User: Which surface of thiopurine S-methyltransferase from Legionella jamestowniensis does this 88-residue minibinder cover?

Target: MSRVKQFWLDMWQEGKIPFHQKTVNTDLLKYWPCLNLSLGAKILLPLCGKSLDMLWLAKQGFHVFGIELSELAVQQFVEDNHLTMTKSTKSGVIYYSTEGIRISVSDIFQLNADLIPKVDAIYDRASLIALPASLRQSYVDICLQGLKSQGKILLKTMRYEDKHIEGPPFSVTSDEVFLLYGSCQTITCIKSEDSQSIDNECLFKQGVHQAKHEVWLIQK

Starting binder: MKKDVYIAVFLSREDGETYPHIITRVKNIDDEEIEKLLKEIEEKLKKGKLTSDKVSEPDDKFFDPDNLIAEYDLKVGGKSFIIRIYEI

Predicted complex (target, then binder):
Amino acid sequence: MSRVKQFWLDMWQEGKIPFHQKTVNTDLLKYWPCLNLSLGAKILLPLCGKSLDMLWLAKQGFHVFGIELSELAVQQFVEDNHLTMTKSTKSGVIYYSTEGIRISVSDIFQLNADLIPKVDAIYDRASLIALPASLRQSYVDICLQGLKSQGKILLKTMRYEDKHIEGPPFSVTSDEVFLLYGSCQTITCIKSEDSQSIDNECLFKQGVHQAKHEVWLIQK
Amino acid sequence: MKKDVYIAVFLSREDGETYPHIITRVKNIDDEEIEKLLKEIEEKLKKGKLTSDKVSEPDDKFFDPDNLIAEYDLKVGGKSFIIRIYEI
């Protein structure tokens, strides 16, 4: 088990989940219409945790496929939102399913690519920036493999001055986004906004008091 | 004939200052395709599908004036935009 995998399992077990939002992400609400997707479109949420954004997307008429390493996170998603989800096993992989949402309990780096459905779009929040630099290209390649031709990505990144700062969340620069998604037809930064405060205790203690929050629209 | 470009949309303010609003990197595009994409960007700006209420500067190394190949003015919804195209 890699140190990155064990780190995130421990964080869920210990309830140290500062990335979790108790309301639907406001950038999702504002910018998702820019993808101009048809009803019934399939949406991948990698490293989805217990994100309320899955519920919002399903309510908008999309079919959500989540990938989450921690079964505890998925169980909390079910419990916190008072959901009834069917637990099943297929090809050795655990799934939680309800109308419009299916979550694979799996390590995205170990999941057989054939088990990742071809999707029309990807919503990436608190996923790319959760990974150390050495894993980001491999992660992006896996996500792009699951994305249909002309498929779209709504990506949220964070960047800050990272001299000797240890994530997660990691600082992911504009240059790195252009590099990681370099095979894609278009890569657009549609928001770049300074934050006056950081609601992450670990980063704050390391001296990170401001960050830029960016939203990207990418088309394969 | 085809090239990689940055297409940067800048918002012009009443004080005469311009700020980056949207930056798009496009691979393998020729002049005809650029014209079609500019029309699409204009249509999306008119519909509010490419909008930001607050823009901070991205890394300005993407805006090297020596690489500027085109510049257009555009007015949409009472806002003035400048679209600049930089060859990579």

Reply: It covers a strand running from target Gln185 to Glu193, along with nearby helical residues such as Lys30, Asp175 and Phe178. The binder's second strand pairs with that strand through backbone hydrogen bonds, and a long binder loop adds contacts around it. All structures and binding outcomes here are computed predictions, with no experimental measurement behind them. Each variant is compared with the parent, the best design up to that point.

User: Binder Glu57 is a loop residue with no steady target contact. What does Glu57Lys do?

Reply: Predicted binding is essentially unchanged, so the parent stays. The lysine finds no partner either, which probably explains why reversing the charge matters so little.

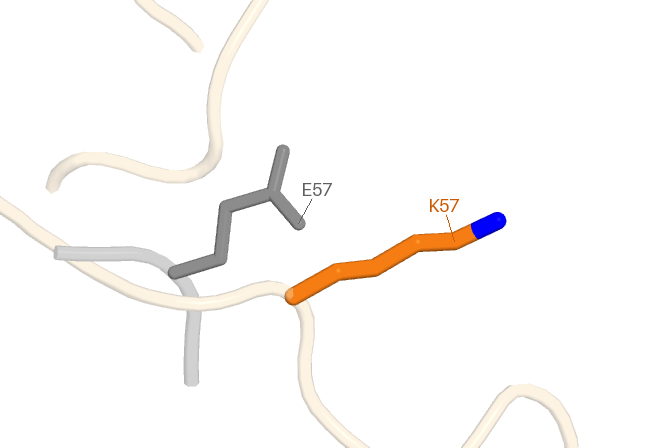
Glu57Lys has no target residue near enough to draw; close-ups show old side chains in gray, new ones in orange and target residues in blue. These views use one predicted model apiece and draw its polar contacts as dashes; a bond that most other predictions lack is treated as absent in the text.

User: Arg25, in the binder's second strand, packs against target Phe178 and Ile187 and pairs with the Ile187 backbone. What about Arg25Ser?

Reply: The calculation disfavors it, and Arg25 stays. The variant cannot be placed on the target reliably. Serine is presumably too short to cover the nonpolar patch that arginine's long chain reaches.

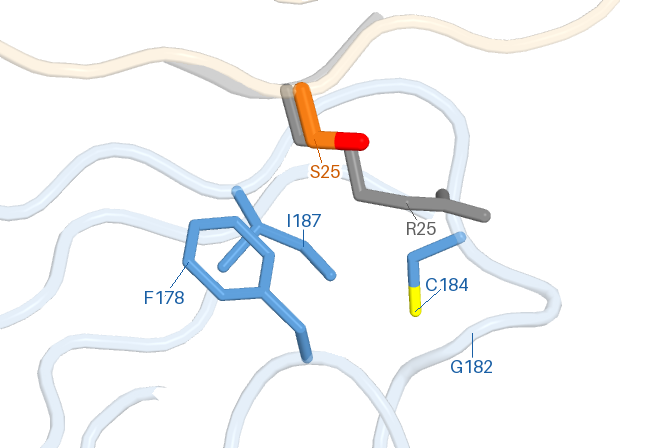
Arg25Ser, with target Phe178, Gly182, Cys184 and Ile187.

User: In the binder loop, Lys49 hydrogen-bonds to target Asn36, and Asp53 forms a salt bridge with target Lys30. How does Lys49Trp+Asp53Ser fare?

Reply: Predicted binding is improved, making this the parent. Trp49 rests against target Cys34, while Ser53 has no steady contact. Burying a large ring may outweigh losing two polar interactions, though neither mutation is tested alone.

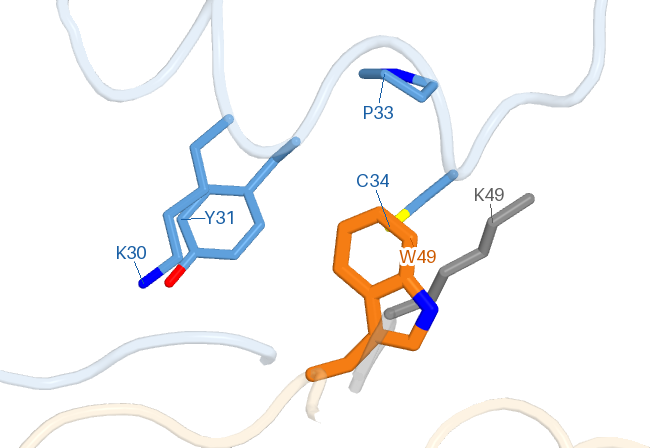
Lys49Trp, with the old binder overlaid on the new pose, beside target Lys30, Tyr31, Pro33 and Cys34.

User: Binder Arg25 still lies on target Phe178 and pairs with Ile187. What happens with Arg25Ile?

Reply: Predicted binding is greatly reduced, with no dependable pose, and the parent is kept. Hydrophobicity alone is evidently not enough; isoleucine may lack arginine's reach and polar tip.

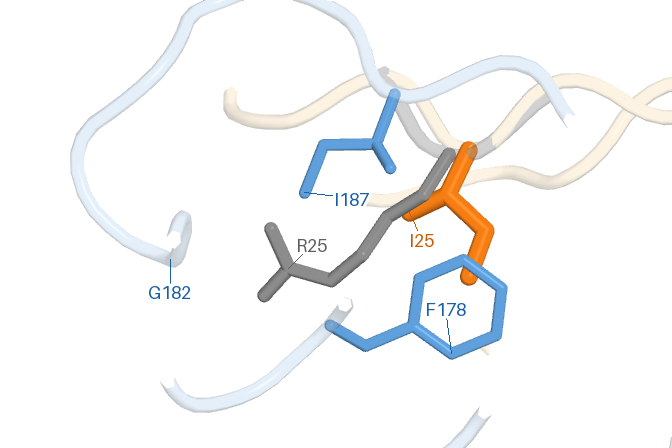
Arg25Ile, with target Phe178, Gly182 and Ile187.

User: Thr51, in the binder loop, only grazes target Tyr31 and Ile190. And Thr51Ser?

Reply: The calculation shows no real preference, so Thr51 remains. Serine brushes the same residues plus target Lys191, suggesting that threonine's methyl group contributes little.

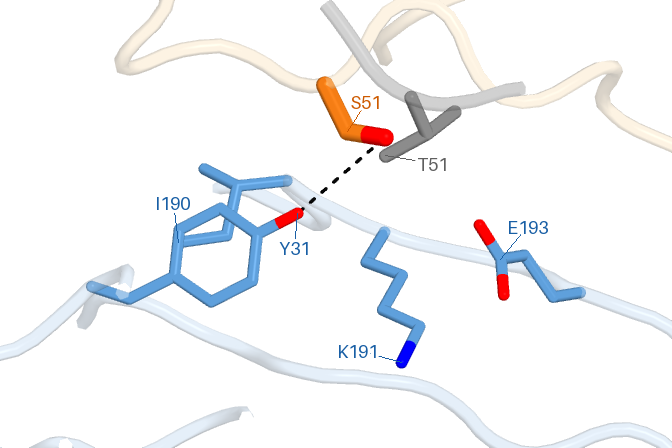
Thr51Ser, with target Tyr31, Ile190, Lys191 and Glu193.

User: Lys44, on the binder's first helix, lightly touches target Leu217. What comes of Lys44Phe?

Reply: It is computed to be favorable and is carried forward. Phe44 packs against target Cys34 and Ile190, a nonpolar surface that likely suits an aromatic ring better than a charged amine.

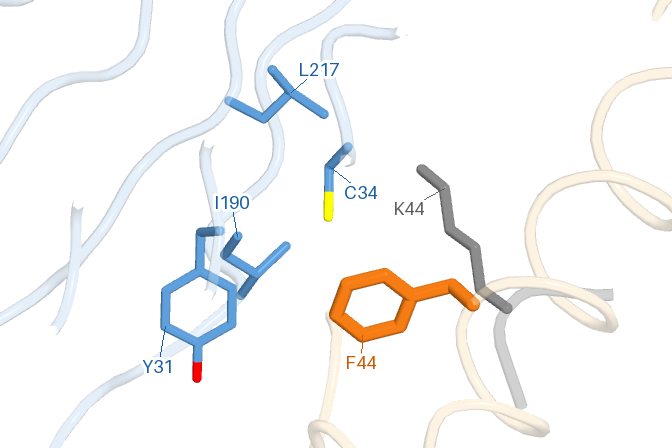
Lys44Phe, with target Tyr31, Cys34, Ile190 and Leu217.

User: Binder Thr24 packs against target Thr188 and hydrogen-bonds to it, while Leu37 in the helix and Thr51 have no steady contact in this parent. What does Thr24Ser+Leu37Lys+Thr51Ser give?

Reply: The calculation favors the trio, which becomes the parent. Ser24 keeps both interactions, Lys37 skims target Thr186 and Gln219, and Ser51 packs against target Lys191. Binder Arg25 gains packing with target Ile187, and Phe44 with target Tyr31, while Val26 loses target Thr186. The interface may be settling slightly differently, but no single mutation can be credited.

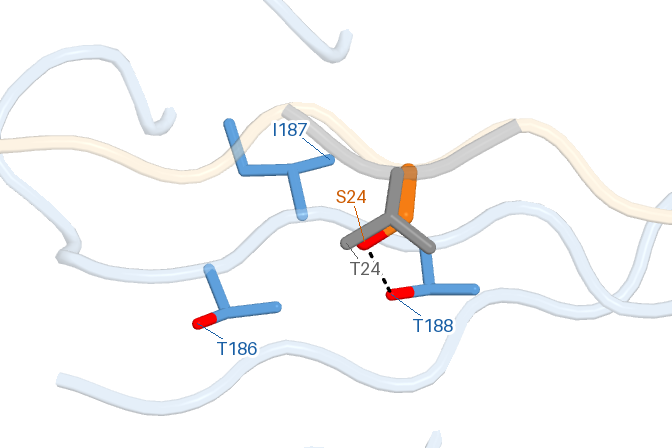
Thr24Ser, with target Thr186, Ile187 and Thr188.

User: Binder Ile23 pairs its backbone with target Cys189, and Ser51 sits against target Lys191. How about Ile23Thr+Ser51Arg?

Reply: This pair is computed to be unfavorable and is dropped. Thr23 keeps the backbone bond and Arg51 spreads over target Lys191, Ser192 and Glu193, but binder Phe44 leaves target Tyr31. The contacts do not show which mutation is responsible.

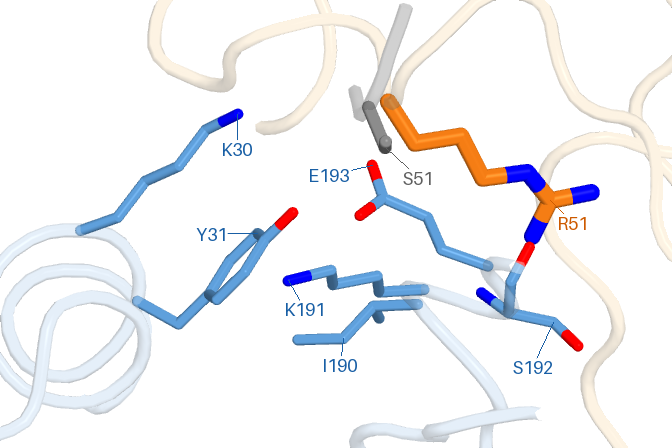
Ser51Arg, with target Lys30, Tyr31 and Ile190 through Glu193.

User: Tyr19, in the binder's second strand, has no steady contact, and loop residue Ser56 just reaches target Ser192. What is the result of Tyr19Asp+Ser56Glu?

Reply: Predicted binding is improved, and both mutations are kept. Glu56 packs against target Arg159 and forms a salt bridge with it, despite the like charge of target Glu214 nearby. Asp19 makes no steady contact, and binder Phe44 loses target Tyr31. The salt bridge is a plausible reason, although its effect is not isolated.

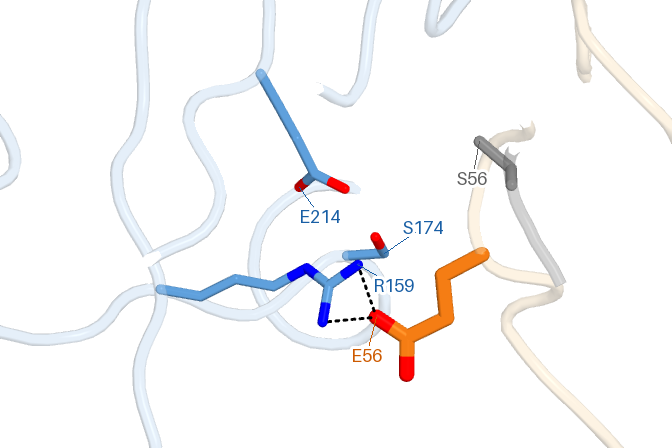
Ser56Glu, with the old binder overlaid on the new pose, beside target Arg159, Ser174 and Glu214.

User: Binder Ile22 grazes target Thr188 and Cys189, and Val55 packs against target Cys189, Lys191 and Ser192. Arg25 covers target Phe178 and Ile187 and now hydrogen-bonds to the Cys184 backbone. What about Ile22Ala+Arg25Ile+Val55Met?

Reply: The calculation strongly disfavors it, so the parent stands. Ile25 keeps Phe178 and the strand pairing, but loses the Ile187 packing and the Cys184 bond. Ala22 only brushes Cys189, and both Met55 and Ser51 lose Lys191. Gains elsewhere, including a backbone bond from Ser51 to target Ile190, do not compensate. Arg25Ile is the likeliest cause, given its earlier result alone.

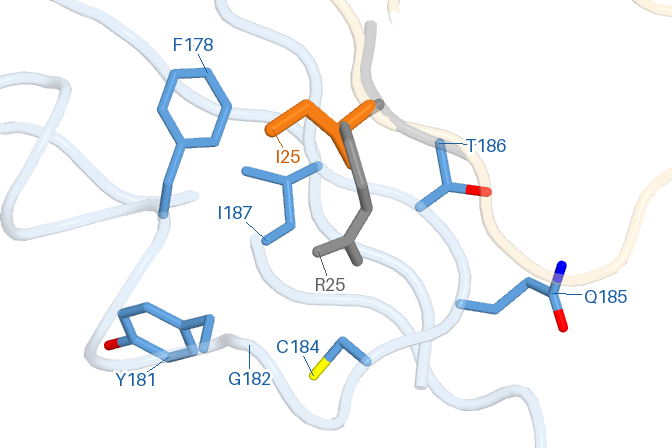
Arg25Ile, with target residues including Phe178, Cys184 and Ile187.

User: What about Ile23Thr alone, at the binder position that pairs with target Cys189?

Reply: Predicted binding is reduced, and Ile23 is retained. The backbone bond survives, so the contacts offer no explanation. A smaller, more polar side chain may support the strand less well, which could also account for the Ile23Thr+Ser51Arg result.

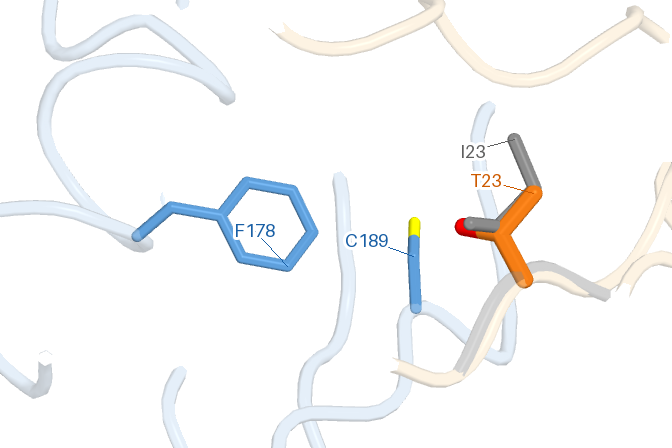
Ile23Thr, with target Phe178 and Cys189.

User: Leu50, in the binder loop, makes glancing contact with target Lys30. How does Leu50Phe do?

Reply: The calculation favors it, and it joins the parent. Phe50 itself only skims target Tyr31 and Ile190. However, binder Phe44 now packs against target Leu217, and Ser51 hydrogen-bonds to the backbones of target Ile190 and Ser192. The ring may act indirectly, by positioning the loop.

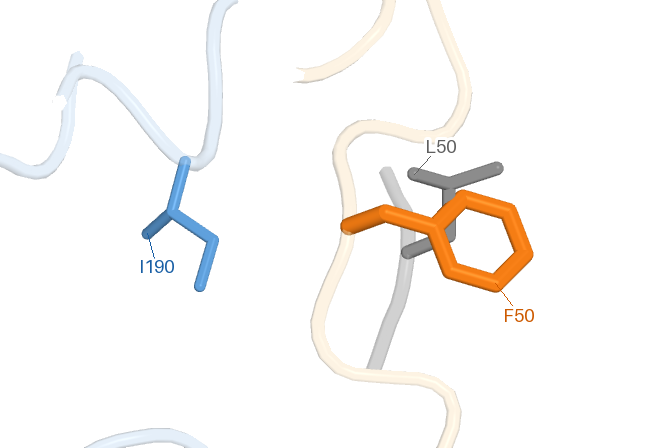
Leu50Phe, with target Ile190.

User: Binder Arg25 has its contacts with target Phe178, Cys184 and Ile187, and Lys37 grazes target Thr186. What follows from Arg25Tyr+Lys37Leu?

Reply: The combination is computed to be unfavorable and is set aside. Tyr25 holds Phe178 and the strand pairing, but loses the Cys184 bond and the Ile187 packing, and Leu37 has no steady contact. A rigid ring may be unable to follow arginine's path, though Lys37Leu could contribute too.

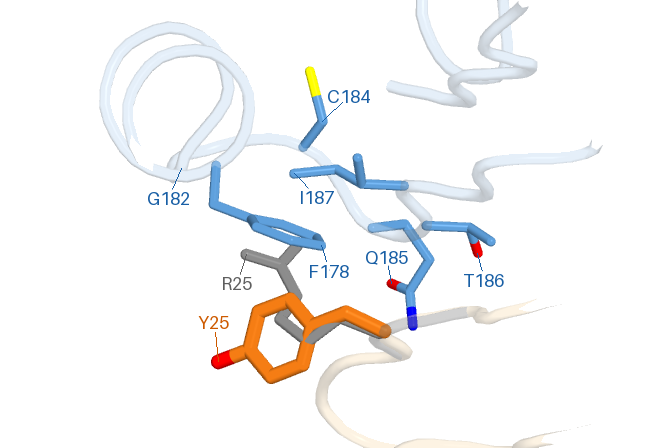
Arg25Tyr, with target residues including Phe178, Cys184 and Ile187.

User: Binder Lys54 lightly touches target Ser192, and Glu56 packs against target Arg159. And Lys54Tyr+Glu56Tyr?

Reply: Predicted binding is reduced, leaving the parent in place. Tyr54 still only brushes Ser192, Tyr56 has no steady contact, and binder Pro58 comes off target Phe178. Losing the acidic partner for Arg159 may be the cost, but the mutations are not separated.

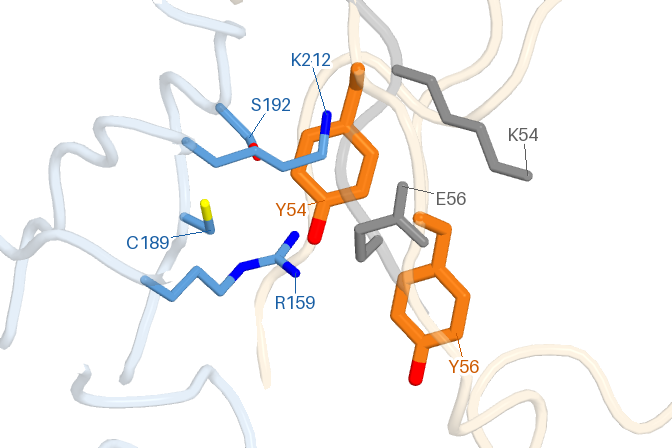
Lys54Tyr+Glu56Tyr, with target Arg159, Cys189, Ser192 and Lys212.

User: Binder Phe50 skims target Tyr31 and Ile190. What does Phe50Ile do?

Reply: It is computed to be highly unfavorable, so Phe50 stays. Ile50 grazes only Ile190, and binder Trp49 loses a hydrogen bond to the backbone of target Lys30. Since phenylalanine also outperforms leucine, its ring may shape the loop in a way these aliphatic side chains cannot.

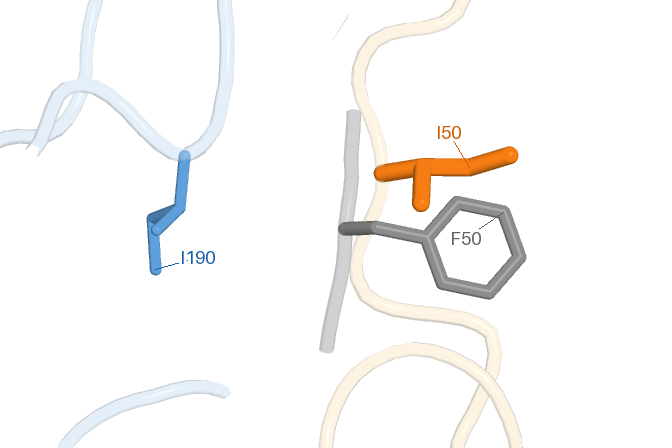
Phe50Ile, with target Ile190.

User: Asp60, in the binder loop, has no steady target contact. What about Asp60Ser?

Reply: Predicted binding is about the same, and the parent is retained. Ser60 also makes no steady contact, so the charge here appears to matter little.

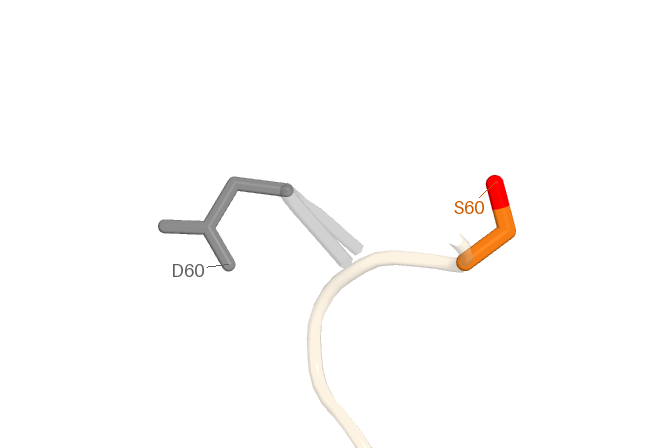
Asp60Ser, with the old binder overlaid on the new pose and no target residue near enough to draw.

User: Which design is best overall?

Reply: The Leu50Phe variant, which carries Tyr19Asp+Thr24Ser+Leu37Lys+Lys44Phe+Lys49Trp+Leu50Phe+Thr51Ser+Asp53Ser+Ser56Glu. Its predicted binding is greatly improved over the start, and its interface is modelled with confidence.

Final binder: MKKDVYIAVFLSREDGETDPHIISRVKNIDDEEIEKKLKEIEEFLKKGWFSSSKVEEPDDKFFDPDNLIAEYDLKVGGKSFIIRIYEI

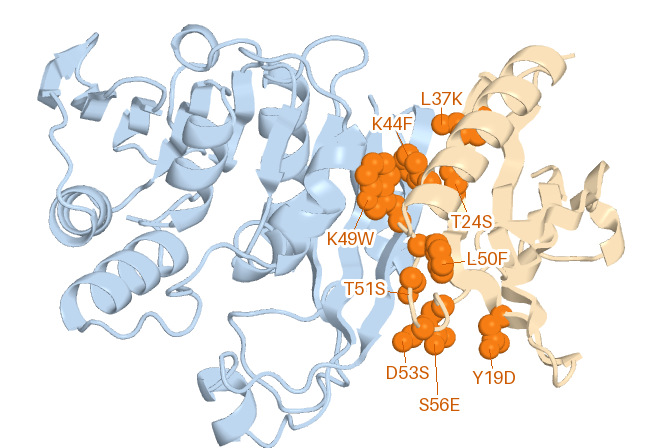
The whole final complex, with the target in pale blue, the binder in pale orange and side chains that differ from the start as orange spheres.

User: So what does this target want from a binder?

Reply: The predictions favor a paired strand, with binder Ile23, Arg25 and Lys27 bonded to the backbones of target Cys189, Ile187 and Gln185, and a small hydroxyl side chain at 24 facing target Thr188. Position 25 does best as arginine, which covers target Phe178 and Ile187 while bonding to the Cys184 backbone.

They also favor aromatic residues near the target's nonpolar patch: Phe44 on Cys34, Ile190 and Leu217, Trp49 on Pro33 and Cys34, and Phe50 apparently supporting the loop. Binder Ser51 bonds to the target strand, and Glu56 lies against target Arg159, though the evidence for Trp49, Ser51 and Glu56 comes from combined mutations.

The calculation argues against replacing Arg25, putting threonine at 23 or isoleucine at 50, and placing tyrosines at both 54 and 56. It is indifferent to the charge changes tried at 57 and 60, which make no steady contact with the target.